The target is a DUF4468 domain-containing protein from Acinetobacter.

Target sequence: MKKLVLVVFCALSSLSLQAQEEPLTSTQKEQPTIYELTDSNSTTLLMNRTSKYTHLKVDKKTYYSDDAIEADLKKWWVTCYKKPFDNKKVCSMHSGDLSVFLINGKYSVDVGNDHYPNTKAGLRIDNGSAIYGYEGEIPNPLNVIEKLKKGKTAYTRYQEWPYTYDVDNEIDLSRFSEHFNKMLKQYKEL

Starting minibinder sequence: MSDEKKDAKKAEGRLLLADLKSVLRRAIEEGGEDEEEVLKLLRRQAKVIQRRAGMTDEEVEAVLRQ

Predicted complex (target, then binder):
């Protein structure tokens, strides 16, 4: 039974693995003051300078196959924090390539990231018409959020730089409203 | 995408990477899984998280090195 040395990973693949439950506190960017992560097992992480965290409800077998991480990333995840310098409140919730943000009182809906320049990403809810947004920013976010609350499935499409082909995703909306309400609650408590 | 949205996605990515490390470490130590196979899985799964979060290779390495 081997334990450690996860530093060896970094040498071979440019990836470093540390063996323990670790908060995300040491990056080159400012750290969030308050942070919450919700997964399918309702695990909550609260990140600040003084706290330690555990991701206890993740099924350890979820990560043993190629399909497992993609399936896990298709669940809704809520992340909230307050920026230390200006107290701006930032919440987001994500599933696959679909994101909903609430930042300093403003809602937005985005599809994808790292877009091929000057392209539009698409969002379709159930059998509805596709809604397009310049480099992923979907217009009329409040109206779109109401549609997401009532929908069963969202379909996303965008071009990820440097490629010209479409990246398509299918998003289950069955728990969208639940997570959106959690995001709103957390935002108010920041 | 604005910097604030990018930072929000990267914050999620850092948590997911830390969680992935923890789960895969337990798979080796408690589950008896083959370390070489777990490393291959870690590389592939970290790449999926990296793409979703819009993180650079350097940002991923910084999280995994901790």

All structures and effects on binding described here are computed predictions, presumably reasonable but not measured.

## Trial 1

After V23H/R51K, predicted binding improves over the starting design, and this variant becomes the incumbent, the best design so far. The binder's Val23 lay against target Tyr63, whereas His23 finds no lasting partner. Lys51 preserves the arginine's salt bridge to target Glu160 but drops a backbone hydrogen bond to Asn113. The binder also shifts, bringing its Ala11 against target Leu45. These contacts do not clearly explain the gain.

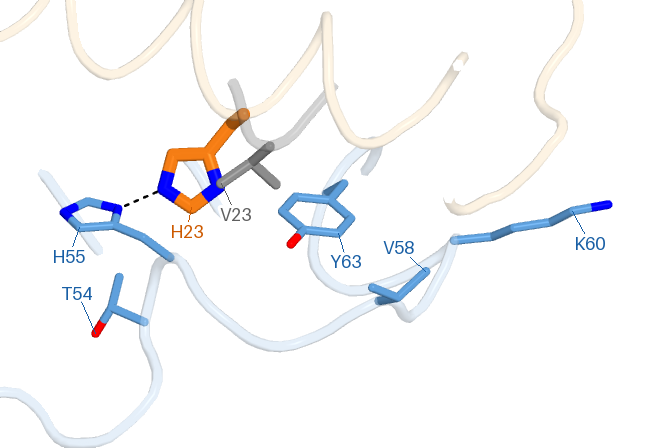
V23H, with the old side chain in gray, the new in orange, and target residues including His55, Val58 and Tyr63 in blue. Each close-up shows one of several predicted models, with close polar atoms joined by dashes; the discussion ignores those that don't recur across predictions.

## Trial 2

The binder bearing E12K/A27L/R65K is predicted to engage the target far less tightly than the incumbent does. Binder Glu12 rested on target His94; Lys12 instead forms a salt bridge with Asp72 and lies against Leu73 and Trp77. Binder Leu27 and Lys65 have no stable partners. As the binder moves, its Met1 and Lys9 leave target Phe101, which may cost more than the new salt bridge returns.

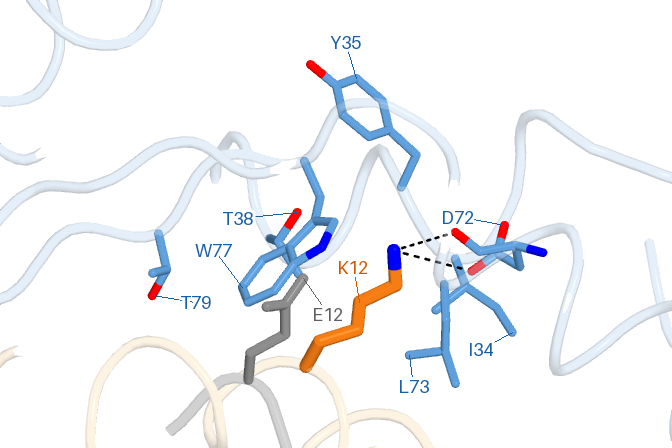
E12K, with target Asp72, Leu73 and Trp77.

## Trial 3

Carrying H23N/R26Q, the binder is expected to attach about as firmly as the incumbent, which stays. Its Asn23 only grazes target Leu56 and Tyr63, and Gln26 gives up a marginal contact with target Gln20. Both positions appear peripheral in this pose, which may explain their tolerance.

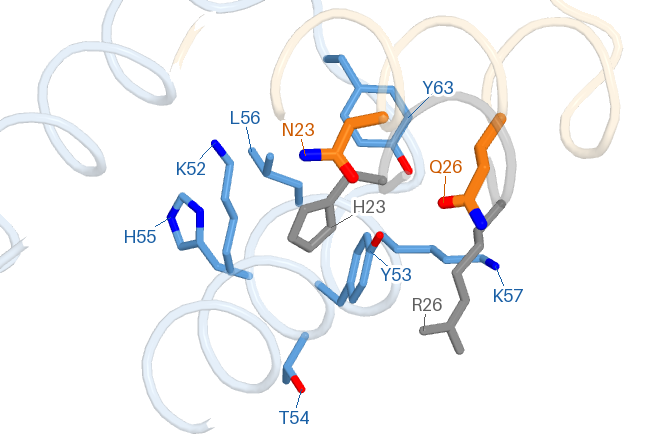
H23N/R26Q, with target Tyr53, Leu56 and Tyr63.

## Trial 4

The modeled complex suggests that R44L greatly loosens binding relative to the incumbent. Arg44, on the binder's second helix, formed a salt bridge with target Asp66. Leucine, shorter and uncharged, makes no lasting contact, and the pose changes. Since this edit stands alone, the lost charge pair is the likeliest cause.

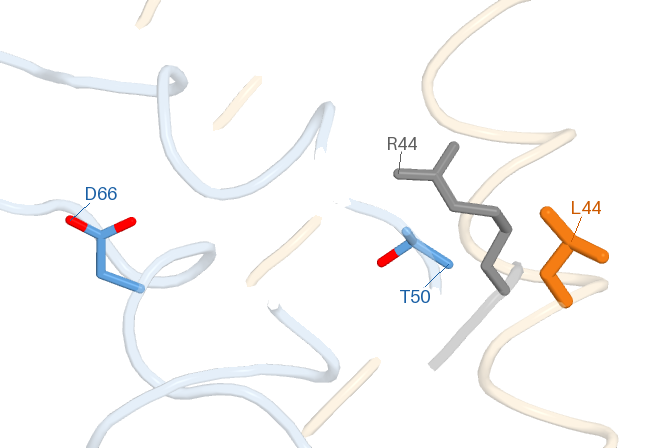
R44L, with target Thr50 and Asp66.

## Trial 5

Predicted binding deteriorates sharply after A18G/G31N/E61K, so the incumbent stands. The binder loses a glancing contact between its Gly31 and target Val58, and the packing of its Glu61 against target Leu4. Such small losses hardly explain the result. Glycine at position 18 may destabilize the binder's first helix, but its effect is not isolated.

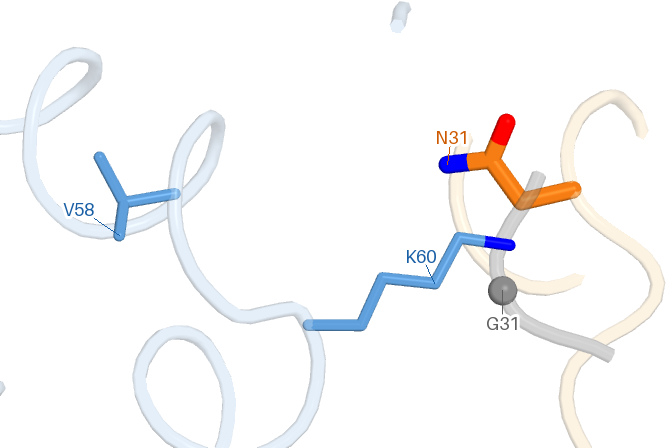
G31N, with target Val58 and Lys60.

## Trial 6

With L15R/E33F/R52Y, the binder is predicted to hold the target much less tightly than the incumbent does. Its Leu15 sat among target Tyr35, Leu45, Met47 and Thr79, while Arg15 merely brushes Val78 and Thr79. In the altered pose, binder Phe33 reaches target Leu37 and Leu45, and binder Tyr52 meets target Trp77 but lacks the arginine's hydrogen bond to the Leu73 backbone. Placing a charge at the largely nonpolar site of Leu15 is a plausible cause, though any of the edits could contribute.

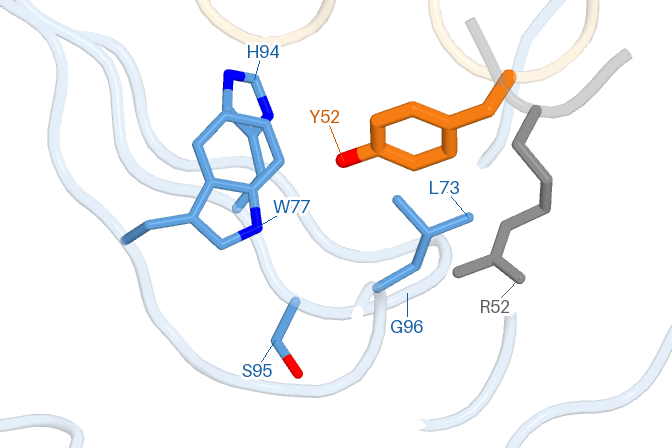
R52Y, with target Leu73, Trp77 and His94.

## Trial 7

Carrying D19N/Q45N, the binder is expected to attach less firmly than the incumbent. Its Asp19 made a hydrogen bond to target Tyr35 and a salt bridge to Arg49; neutral Asn19 keeps neither. Binder Asn45 still touches target Ile69, but its hydrogen bond moves from the backbone of Ser65 to that of Tyr63. The missing carboxylate may be the greater loss.

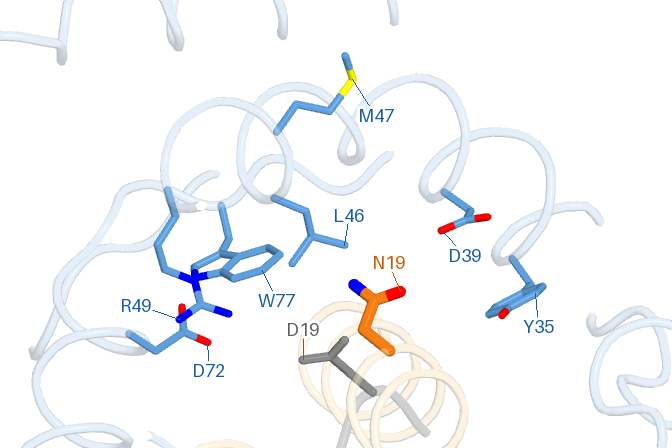
D19N, with target Tyr35, Arg49 and Trp77.

## Trial 8

In the modeled complex, E4L/I28V loosens binding compared with the incumbent. The binder's Glu4 paired with target Lys83 and Lys88. Leucine still lies against target Lys83 and Ile103 but cannot form either salt bridge. Binder position 28 has no regular partner before or after, so the lost charge is the more likely explanation.

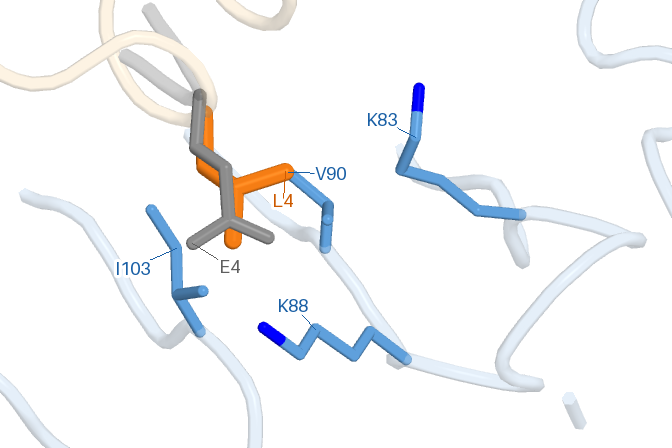
E4L, with target Lys83, Lys88 and Ile103.

## Trial 9

Predicted binding improves after E12F, which is carried forward. Where the binder's Glu12 touched only target His94, Phe12 spans Trp77, Thr79 and His94 on the target's strands. An uncharged ring probably suits this aromatic patch better than a carboxylate, which is costly to shield from water. Elsewhere, binder Lys9 gains a hydrogen bond to the target backbone at Gly112, while binder Arg52 loses one at Leu73.

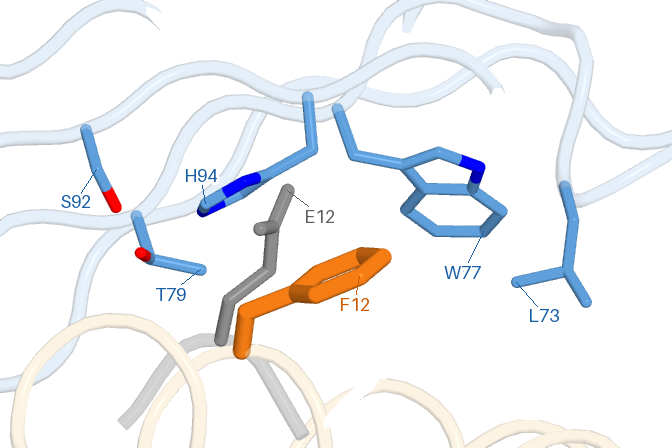
E12F, with target Trp77, Thr79 and His94.

## Trial 10

The binder bearing E61I is predicted to engage the target less tightly than the incumbent does. Neither side chain at this third-helix position makes a persistent target contact, so the effect seems indirect. The binder resettles, its Leu15 leaving target Met47 and its Asp19 trading the salt bridge with target Arg49 for a place near the like-charged Asp72. The contacts do not reveal why it moves.

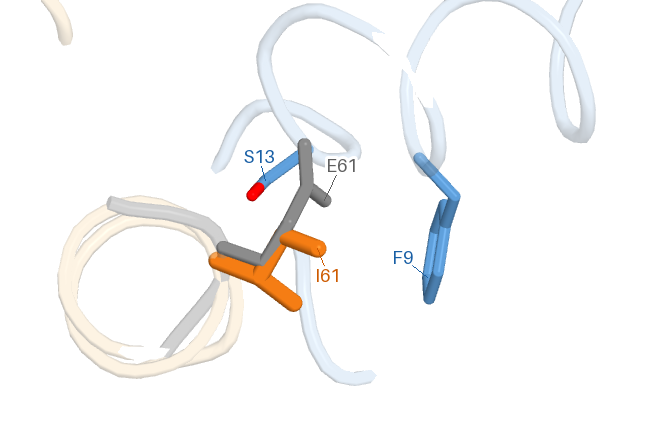
E61I, with the old binder laid onto the new pose near target Phe9 and Ser13.

## Trial 11

With A27E/R52Y/R65H, the binder is expected to attach about as firmly as the incumbent, which is retained. Its Tyr52 replaces the arginine's salt bridge to target Asp97 with a hydrogen bond to Glu70 and packing against Glu70, Leu73 and Gly96. Binder positions 27 and 65 lose touch with the target, and Lys51 loses its salt bridge to target Glu160. Gains and losses may cancel. Tyrosine at 52 is thus tolerable in this setting, and need not have caused the decline in trial 6.

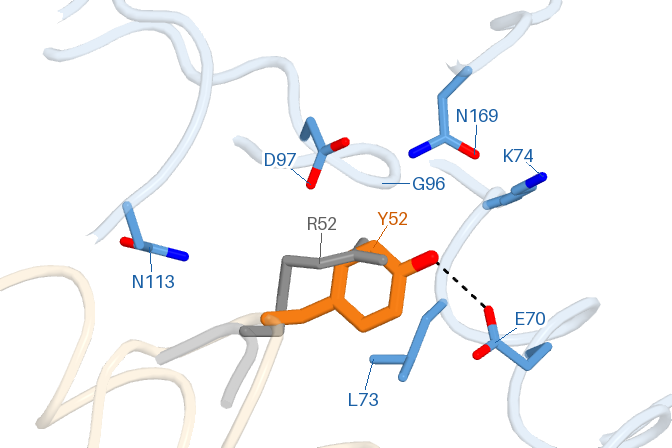
R52Y, with target Glu70, Leu73, Gly96 and Asp97.

## Trial 12

The modeled complex suggests that K9M/L15A/R26Q tightens binding, and all three edits pass into the new incumbent. Binder Met9 stays on target Phe101, an apt partner for a nonpolar chain, while giving up the lysine's contacts with His94 and Gly112. Binder Ala15 rests against target Tyr35 and Met47, and its small size may let the helix settle differently. Gln26 makes no sustained contact and was also present in the neutral trial 3, which points toward the other two edits without separating them.

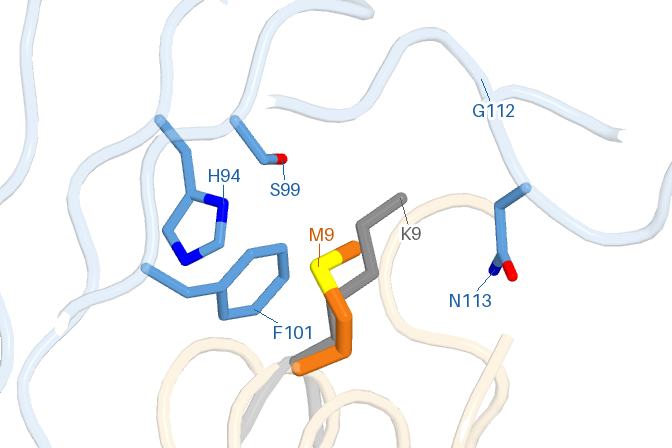
K9M, with target His94, Phe101 and Gly112.

## Trial 13

Predicted binding remains comparable after Q66R, and the incumbent is kept. The binder's last residue loses its contact with target Thr38, while its Asp19 gains packing against target Arg49. A contact at a probably flexible chain end may contribute little.

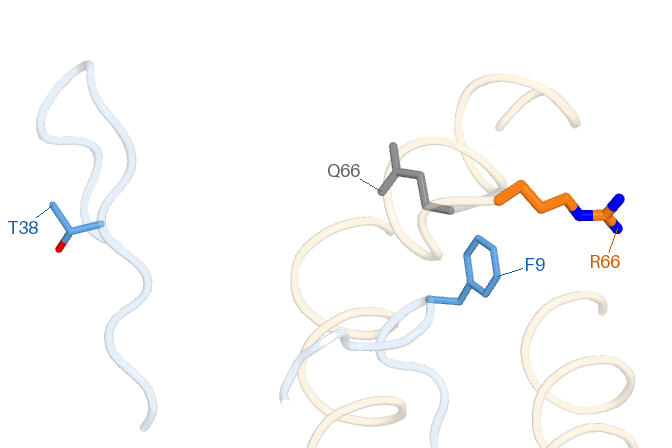
Q66R, with target Phe9 and Thr38.

## Trial 14

The binder bearing E4T/D7G/Q45L is predicted to engage the target far less tightly than the incumbent does. Its Thr4 touches target Val90 and Ile103 but, like leucine earlier, forfeits the salt bridges to Lys83 and Lys88. Binder Gly7 still skims target Tyr81 and may weaken the first helix. Binder Leu45 adds packing against target Tyr64, apparently too little to compensate.

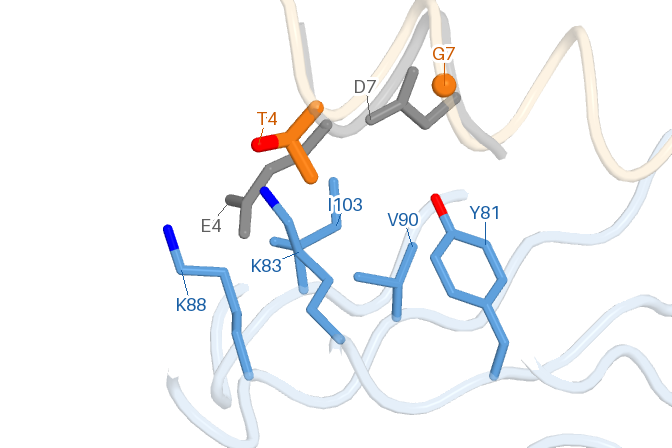
E4T/D7G, with target Tyr81, Lys83, Lys88 and Ile103.

## Trial 15

Carrying L41E/Q45V/G54I, the binder is expected to attach with much the same firmness, so the incumbent remains. Its Glu41 largely loses the leucine's hold on target Tyr64, but its Val45 and Leu20 now meet that ring, and its Ile54 lies against target Asn113. Packing seems to be redistributed with no net benefit.

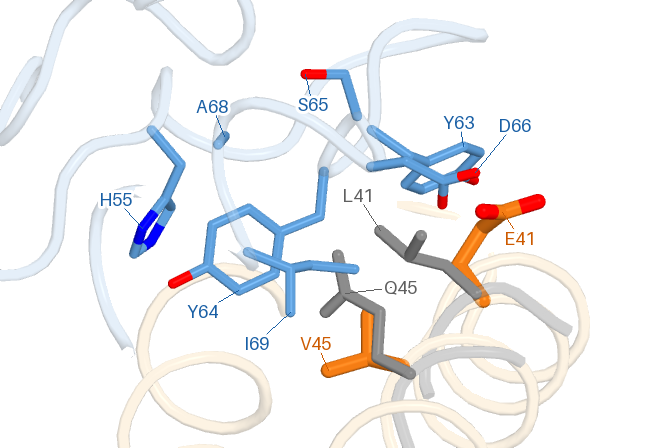
L41E/Q45V, with target Tyr63, Tyr64 and Ile69.

## The resulting design

The best design overall comes from trial 12. It carries K9M/F12 and its other changes together as K9M/E12F/L15A/V23H/R26Q/R51K, and is predicted to bind far better than the starting design.

Final sequence: MSDEKKDAMKAFGRALLADLKSHLRQAIEEGGEDEEEVLKLLRRQAKVIQKRAGMTDEEVEAVLRQ

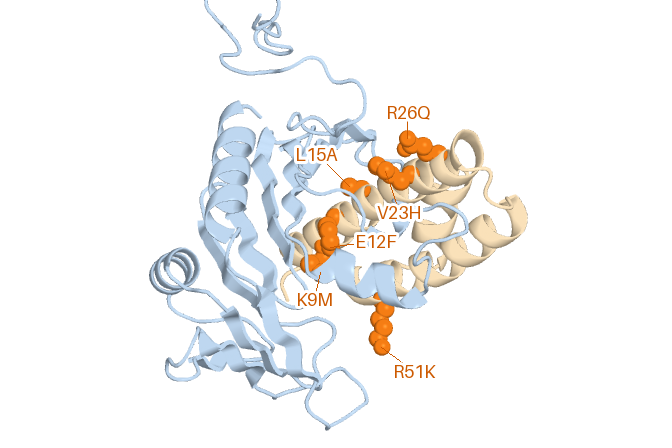
The whole final complex, with the target pale blue, the binder pale orange, and side chains that differ from the start as orange spheres.

The predictions favor a binder whose first helix lays nonpolar side chains along the target's strands. The clearest case is phenylalanine at position 12, against target Trp77, Thr79 and His94. Methionine at 9, against target Phe101, and alanine at 15, against target Tyr35 and Met47, are favored as part of a group. On the second helix, binder Gln45, Val48 and Ile49 gather around target Ile69.

Around this packing, the predictions favor complementary charges: binder Glu4 for target Lys83 and Lys88, and binder Asp19 for target Arg49, although both were changed only alongside other edits. Binder Arg44 is worth keeping on the evidence of trial 4, even though its salt bridge is not among the final contacts. Binder Lys5 and Lys51 also pair with target acids, but neither charge was ever removed.

The predictions disfavor neutralizing positions 4, 19 or 44 and, less certainly, placing a positive charge at 12 or 15 or adding glycine to the first helix. Positions 26 and 66 appear tolerant, but E61I shows that an edit away from the interface can still weaken predicted binding.